Designing an antibody against an anti-sigma factor antagonist

The target was an anti-sigma factor antagonist from Eubacteriales, possibly a single domain of it: MEVMFRSSGNVLITLLRGDIDHHTASALRHTIDQSMKEFGCSDLVMDFSGVGFMDSAGIGVVLGRYKKMVKSGGRICISGCSPHVARLLEMAGVFSLVQQADTQRQAELMLQSAPQMTGEV

The starting antibody Fv, with its heavy chain (HC) and light chain (LC) each numbered sequentially, was: VH: EVQLVESGGGLIQPGGSLRLSCSASEFTLSSYFMTWVRQAPGKGLEWVSIIFLKGNTKYADSVKGRFSISRDDSRNTLYLQMNSLRAEDTAVYYCARPETHDGIYLLGGGLEIWGQGTMVTVSS VL: QSALTQPPSASGSPGQSVTISCTGTRSDIGLFNSVSWYQQHPGKAPKLIISEVSKRPSGVPARFSGSKSGNRASLTVSGLQTEDEADYYCSSYDVSTSTWVFGTGTKVTVL

This is the structural model for those sequences.
């Protein structure tokens, strides 16, 4: 598994490559949490464009990060899901809680937006 | 060319302090994570410290509490403040820049750009 | 934090292949593809020759290759040349400590 990071403002963009399963899920959770602190970010994008296989442990990683973001007042978005991965997350009810974007760039922009400007703009 | 140049090494007594500098050329230092790595004479490489884009820092256990990494963006310069120096801190100190692509930090990446090193000798 | 284990030396004749091992644990080598290799000639700074287990940076000759199996990474230098005589270090990210670790180093001699 390969894990890459970049930051943009307060958004940590996590780029995932490889499979997410019982063997890697715990290390991935820990690494994301540490990198949020190290990069000084409050919002999270998880990009799945490089993820070929994911099991229930991967769903748990997403939902666990959602819970942490809600508790801290941050936001989470996921991006780049293959049709197979998107179907798994949808069947697990993840998209009722976690925002989805087609691309990493769209997810980044969604989380960099200030709270909605009212009609005065 | 992209270049890193260390300076500030020298001879110091145990318990003393020394500040190393690393000047960056042809890239903006604050756009990259920056590291210090040291090598004792005739020995292997040892990771010392890293500074992240927003100024958060990490240290090896062997130097934690004694060393401080920082940067001055206006001078495009990385620093390593070394306090309470010990004989085992004797080494060549390198600053290094990790691999990046458009600001992407590669967790599996290595140190792509190295300075020539500066020698620190801690001896009475 | 323990260093990654490398053999202290290796040797080969020009044109032969030399393989250097780098042995760690699940947390530093096994889980993530974070192994790098450095070449260091006497009196010089280290040079990155392999990253992400097997990727060569631009300008590194194709005779350098890397691989990983379990908790062991390997660097192979094929078609050995006299300029390949140097010290070689592996490194990796250790998930358990969230820090980087280097190997003990291997001196390669070209006979």
């Amino acid at each position: 598994m390969e894990v890459m990071f970049r930051s943009s403002g307060n958004v940590l963009i996590t780029l995932l490559r490889g499979d997410i399963d019982h063997h890697t899920a715990s290390a991935l959770r820990h690494t994301i949490d540490q990198s949020m602190k190290e990069f000084g970010c409050s919002d999270l994008v998880m990009d799945f464009s490089g993820v070929g296989f994911m099991d229930s442990a991967g769903i748990g990683v997403v939902l666990g990060r959602y819970k942490k973001m809600v508790k801290s007042g941050g936001r989470i978005c996921i991006s780049g899901c293959s049709p197979h991965v998107a179907r798994l997350l949808e069947m697990a009810g993840v998209f009722s809680l976690v925002q989805q974007a087609d691309t990493q760039r769209q997810a980044e922009l969604m989380l960099q937006s200030a709270p909605q400007m009212t009609g005065e703009v | 060319e992209v270049q890193l140049v260390e300076s500030g090494g020298g001879l110091i007594q145990p318990g003393g302090s020394l500040r190393l500098s690393c000047s960056a050329s042809e890239f903006t230092l604050s756009s990259y994570f920056m590291t210090w790595v040291r090598q004792a004479p005739g020995k292997g490489l040892e990771w010392v410290s890293i500074i992240f884009l927003k100024g958060n820092t990490k240290y090896a256990d062997s130097v934690k509490g004694r060393f401080s990494i920082s940067r001055d963006d206006s001078r495009n310069t990385l620093y390593l403040q070394m306090n309470s120096l010990r004989a085992e801190d004797t080494a060549v100190y390198y600053c290094a820049r990790p691999e990046t692509h458009d600001g992407i930090y590669l967790l599996g990446g290595g140190l792509e750009i190295w300075g020539q090193g500066t020698m620190v000798t801690v001896s009475s | 934090q323990s260093a990654l284990t490398q053999p202290p030396s290796a040797s080969g004749s020009p044109g032969q292949s030399v393989t250097i091992s780098c042995t760690g644990t699940r947390s530093d080598i096994g889980l993530f593809n974070s192994v790098s290799w450095y070449q260091q000639h006497p009196g010089k700074a280290p040079k990155l020759i392999i990253s992400e287990v097997s990727k060569r940076p631009s300008g590194v000759p194709a005779r350098f290759s890397g691989s990983k199996s379990g908790n062991r990474a390997s660097l192979t230098v094929s078609g050995l040349q006299t300029e390949d005589e140097a010290d070689y270090y592996c490194s990796s990210y250790d998930v358990s400590t969230s820090t980087w670790v280097f190997g003990t180093g291997t001196k390669v001699t070209v006979l």

Every structure and every effect on binding described here was predicted by computer, and none was measured.

The first step changed D to N at HC position 102, in CDR-H3, where the aspartate had no lasting contact with the target. The variant outperformed the starting design in silico and became the running best. The asparagine stayed clear of the target too, so the contacts did not explain the gain. Removing a negative charge may have acted indirectly.

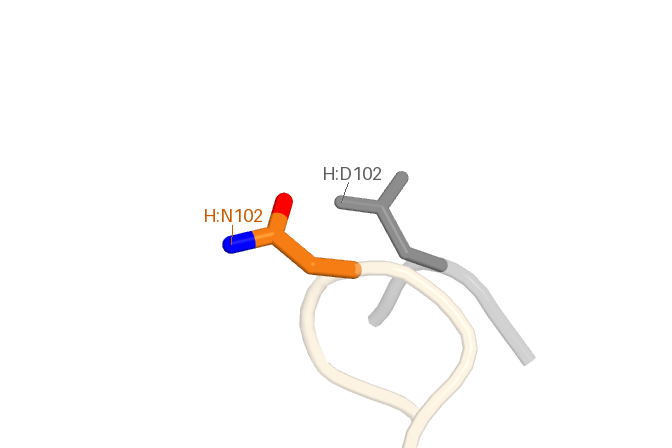
D to N at HC 102, with the old side chain gray and the new one orange; target residues, blue in these close-ups, are too distant to appear here. Only one of the repeated predictions is pictured each time, with dashes for its possible hydrogen bonds; the text goes by what most predictions agree on, which may be fewer bonds.

Next came F to L at LC position 32, in CDR-L1. The phenylalanine lay across the target's M1, V3, A27 and T31, spanning the N-terminus and a helix. The modelled interaction got weaker, and the substitution was dropped. Leucine reached only M1, and although HC L107 and LC V95 picked up T31, the patch seemed to need a broad ring.

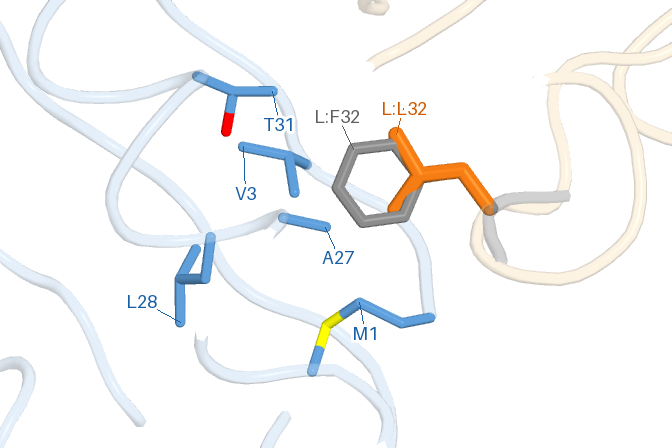
F to L at LC 32, with target residues M1, V3, A27, L28 and T31.

In CDR-H2, the third step changed L to Y at HC position 53, which had only grazed the target's S7. This ranked far lower than the running best. The tyrosine rested against S7 and hydrogen-bonded to it, so the new contacts alone would have misled us. Perhaps the loop could not easily accommodate its bulk.

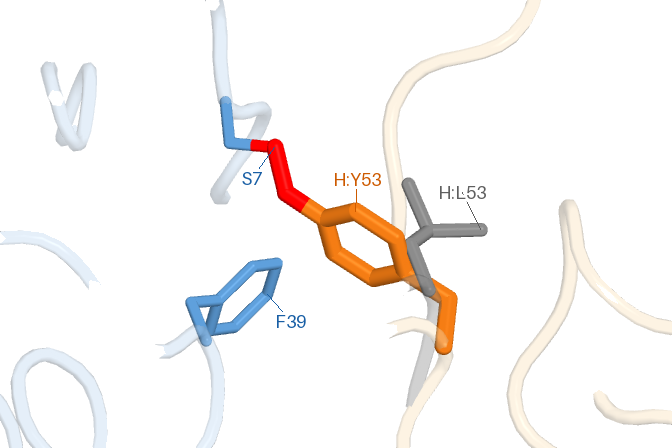
L to Y at HC 53, beside the target's S7 and F39.

The fourth step was V to Q at LC position 95, a CDR-L3 residue that sat against the target's A27. It underperformed in silico. Glutamine still met A27, while HC K58 lost its close fit with the target's E38. A polar amide was probably a poorer partner for an alanine methyl group.

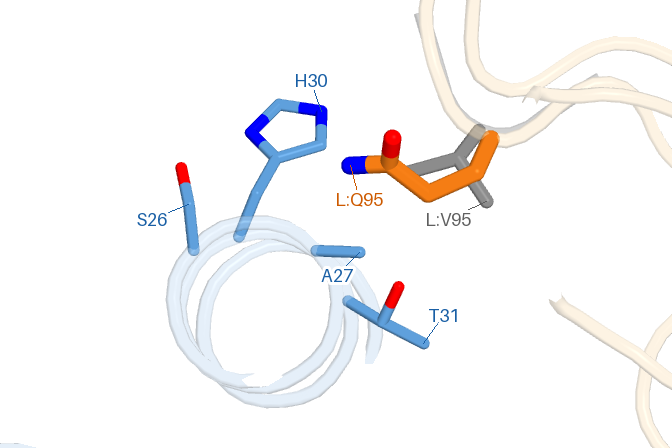
V to Q at LC 95, with target residues S26, A27, H30 and T31.

Then came L to Y at HC position 107, in CDR-H3. The leucine formed a backbone hydrogen bond with the target's V3 and nestled against V3 and F5. The substitution was computed to be unfavorable. Tyrosine kept those contacts and added T31, but HC K54 lost its bond to the target's G40 and LC V95 left A27. The larger ring may have nudged the partners out of alignment.

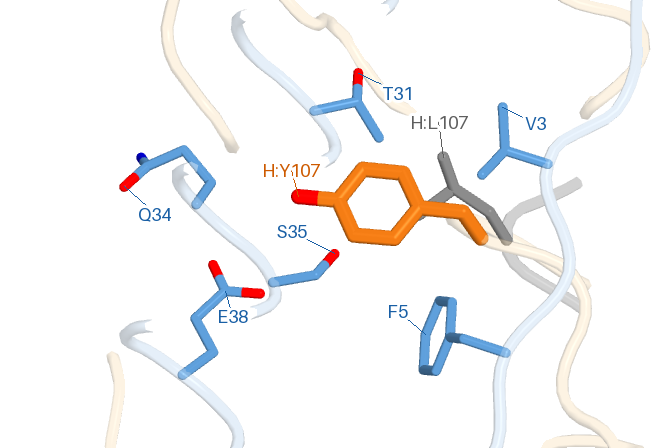
L to Y at HC 107, among the target's V3, F5, T31, Q34, S35 and E38.

The sixth step combined K to I at HC position 54 with V to L at LC position 95. The lysine, in CDR-H2, hydrogen-bonded to the target's N10 and the backbone of G9 and G40, while the valine touched A27. The pair ranked far worse. The complex could not be placed reliably, leaving no new contacts to read. Isoleucine's side chain cannot form those bonds, a plausible cause, but neither substitution was tested alone.

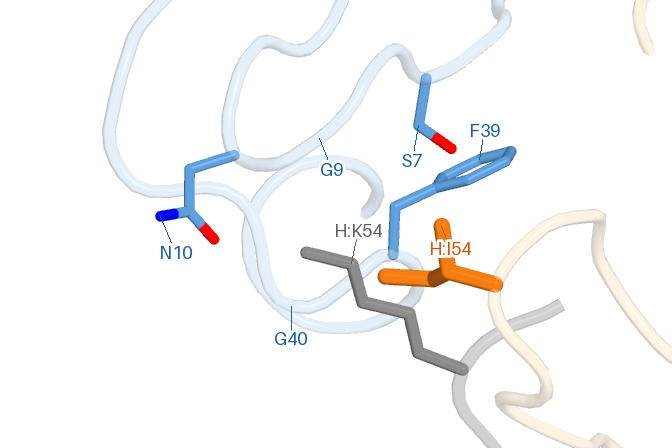
K to I at HC 54, with target residues S7, G9, N10, F39 and G40.

The seventh step paired K to R at HC position 54, facing those same target loops, with S to P at LC position 98. That CDR-L3 serine hydrogen-bonded to the target's H30 and touched Q34. The modelled interaction got much weaker. Arginine kept N10 and G40 and reached F39, but missed G9. Proline kept Q34 and, lacking a hydroxyl, lost H30, while LC V95 slipped off A27. Either substitution could have been responsible.

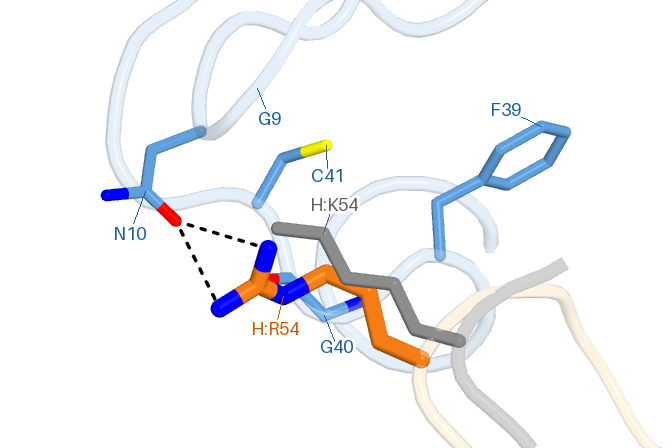
K to R at HC 54, with target residues G9, N10, F39, G40 and C41.

The eighth step made two substitutions in CDR-H3, P to V at HC position 98 and L to R at HC position 106. The proline had no regular target partner, and the leucine leaned on the target's M4. This design ranked higher and became the running best, carrying both forward. Valine remained off the interface, whereas arginine kept M4 and formed a salt bridge with the target's E2. HC L107 gained T31 as LC F32 lost it, and HC N56 lost its bond to the target's K37. The salt bridge was an appealing explanation, but replacing proline could also have relaxed the loop.

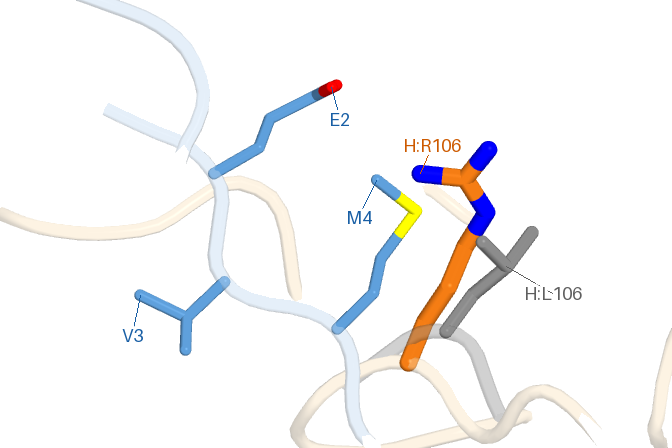
L to R at HC 106, beside the target's E2, V3 and M4.

The ninth step tried F to Y at LC position 32, whose ring now covered the target's M1, V3 and A27. The ranking hardly moved, so phenylalanine stayed. Tyrosine held M1 and V3 and hydrogen-bonded to T31, but left A27. HC N56 regained K37, while HC L107 lost its backbone bond to V3. Gains and losses apparently balanced, with a large ring still in place.

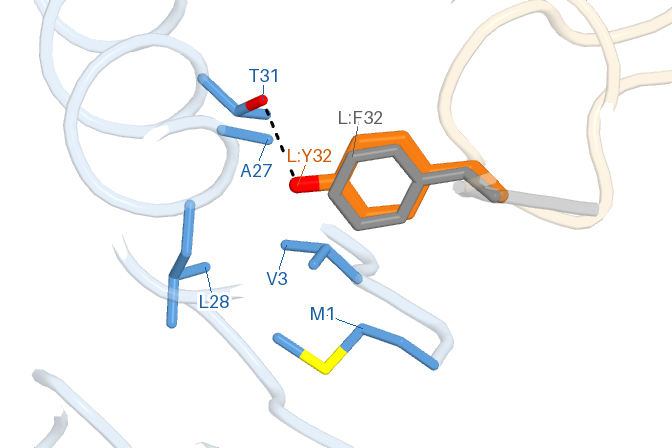
F to Y at LC 32, with target residues M1, V3, A27, L28 and T31.

Next was S to D at LC position 96, a CDR-L3 residue without a consistent target contact. The variant ranked worse. Aspartate only brushed the target's H30, and HC N56 recovered its bond to K37. Neither explained the decline, though an added charge with no firm partner may have carried a cost.

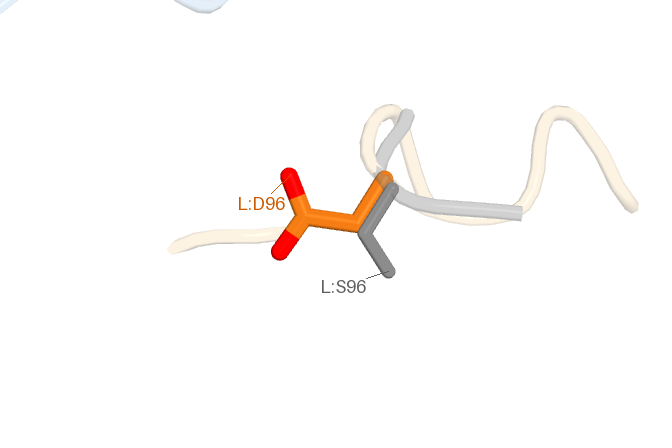
S to D at LC 96, with no target residue near enough to be drawn.

The eleventh step changed Y to D at LC position 93, where the CDR-L3 tyrosine hydrogen-bonded to the target's E38. This was computed to be strongly unfavorable. Aspartate made no lasting target contact, and a regained bond from HC N56 to K37 did not compensate. The shorter side chain probably could not reach E38, and its negative charge would not suit a glutamate.

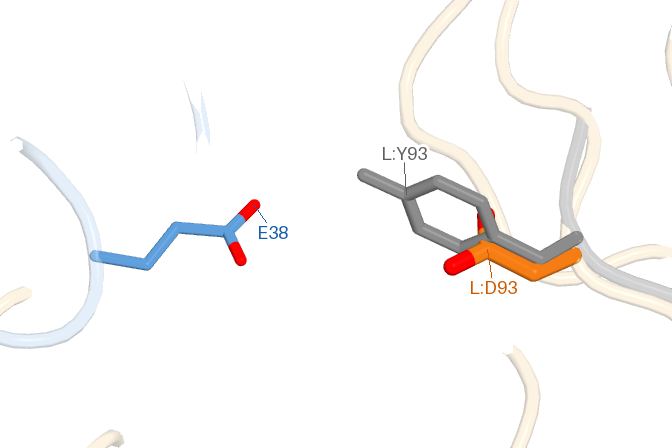
Y to D at LC 93, shown with the target's E38.

The twelfth step was L to I at LC position 31, in CDR-L1, which skimmed the target's M1, H23 and A27. It performed about the same in silico, and leucine was retained. Isoleucine settled against A27, suggesting that this peripheral site accepted either hydrophobic shape.

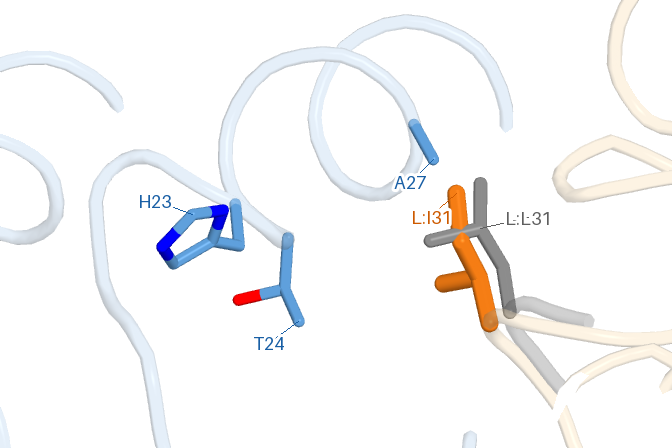
L to I at LC 31, near the target's H23, T24 and A27.

Then K to L at HC position 54 was combined with F to Y at LC position 32. The lysine bonded to the target's G9, N10 and G40, and the phenylalanine covered M1, V3 and A27. The design ranked far lower, and no dependable binding arrangement emerged. Since the tyrosine alone had been neutral, suspicion fell on losing the lysine. All three of its replacements had come in poorly ranked pairs, suggesting that its amine fitted these loops particularly well.

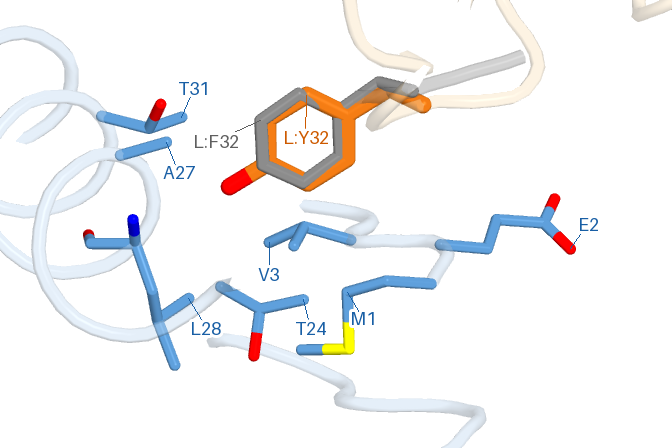
F to Y at LC 32, with target residues M1, E2, V3, T24, A27, L28 and T31.

The fourteenth step changed G to W at HC position 103, a CDR-H3 residue in light contact with the target's F5 and R6. It underperformed badly in silico. The position of the antibody became uncertain, so any explanation was tentative. Tryptophan may have been too large, or the loop may have needed glycine's backbone freedom.

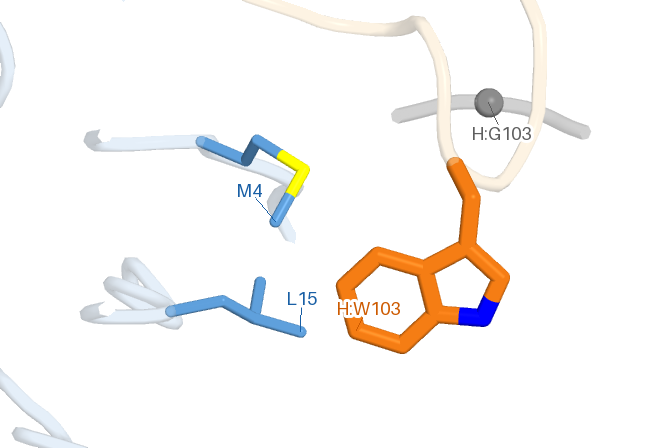
G to W at HC 103, overlaid on the earlier design's pose, with the target's M4 and L15.

The fifteenth step joined F to H at LC position 32 with E to K at LC position 52. The phenylalanine lay over the target's M1, V3 and A27, and the CDR-L2 glutamate sat near the like-charged E2. The modelled interaction weakened sharply. Histidine merely grazed M1, and the new lysine found no partner. HC K54 lost the target's G40 and HC I104 lost R6, though HC N56 regained K37. A smaller, more polar ring plausibly covered the patch poorly, but the charge reversal could have contributed.

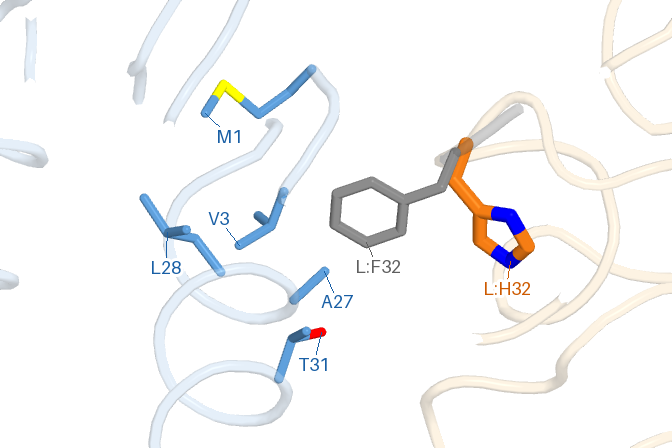
F to H at LC 32, with target residues M1, V3, A27, L28 and T31.

The sixteenth step tried Y to N at LC position 93, the hydrogen-bond partner of the target's E38. It ranked lower. Asparagine did not engage the target, HC K58 lost its close fit with E38, and HC L107 lost its backbone bond to V3. Both short replacements thus pointed to a need for tyrosine's reach or bulk, and aspartate's charge may explain its larger penalty.

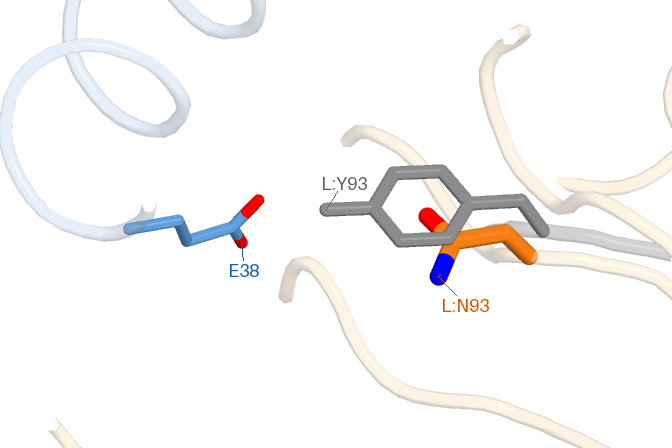
Y to N at LC 93, shown with the target's E38.

The seventeenth step changed F to L at HC position 33, in CDR-H1, where the ring rested on the target's F39. The substitution was computed to be favorable and was kept. Leucine still touched F39, and HC F52 gained that contact as HC Y105 gave it up. HC N56 also gained hydrogen bonds to the backbone of the target's K37 and E38. The smaller side chain may have let CDR-H2 settle against the end of that helix.

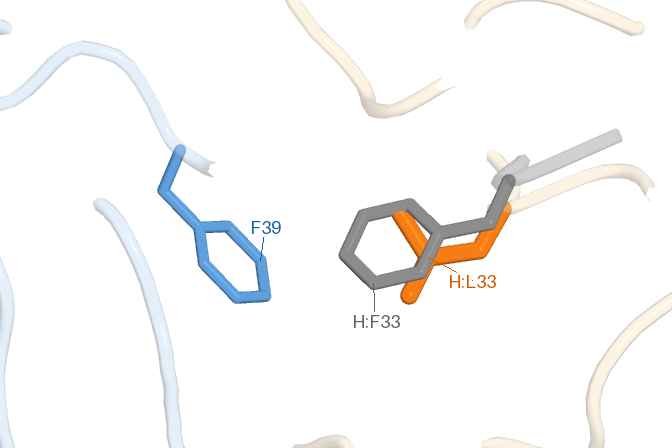
F to L at HC 33, beside the target's F39.

That design was the best overall and ranked far higher than the start, with a confidently predicted interface. It carried D to N at 102, P to V at 98, L to R at 106 and F to L at 33, all in the HC.

Its sequence was: VH: EVQLVESGGGLIQPGGSLRLSCSASEFTLSSYLMTWVRQAPGKGLEWVSIIFLKGNTKYADSVKGRFSISRDDSRNTLYLQMNSLRAEDTAVYYCARVETHNGIYRLGGGLEIWGQGTMVTVSS VL: QSALTQPPSASGSPGQSVTISCTGTRSDIGLFNSVSWYQQHPGKAPKLIISEVSKRPSGVPARFSGSKSGNRASLTVSGLQTEDEADYYCSSYDVSTSTWVFGTGTKVTVL

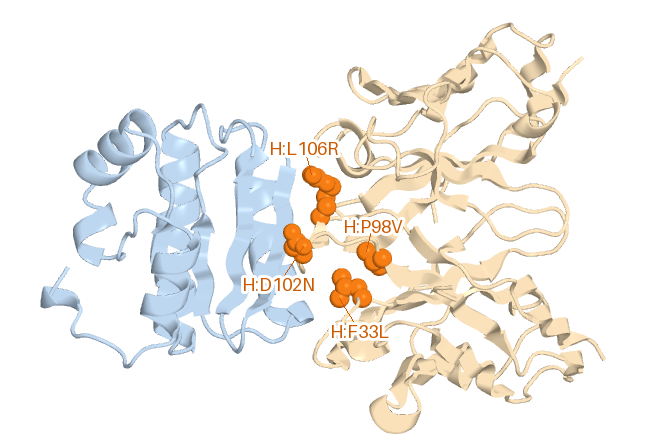
The final complex, with the target pale blue, the antibody pale orange and the substituted side chains as orange spheres.

So what did this target want? The predictions favored a CDR-H3 that paired with its N-terminal strand, through backbone bonds from HC Y105 to F5 and from HC L107 to V3. They preferred leucine to tyrosine at HC 107, glycine to tryptophan at HC 103 and asparagine to aspartate at HC 102. Arginine at HC 106, facing the target's E2 and M4, was favored together with valine at HC 98. The target's M1, V3 and A27 suited a large aromatic ring at LC 32.

Around the target's F39, the predictions favored leucines at HC 33 and 53 alongside HC F52. The polar surroundings suited hydrogen-bond donors, with HC K54 for the target's G9 and G40, HC N56 for the K37 and E38 backbone, and HC K58 forming a salt bridge to E38. They also supported keeping LC Y93, although its bond to E38 was not evident in the final model, along with LC V95 and, less certainly, LC S98 for the target's H30. The things to avoid were replacing HC K54, adding bulk to CDR-H2 or CDR-H3 at the sites tested, shrinking the ring at LC 32, and putting aspartate at LC 93 or 96.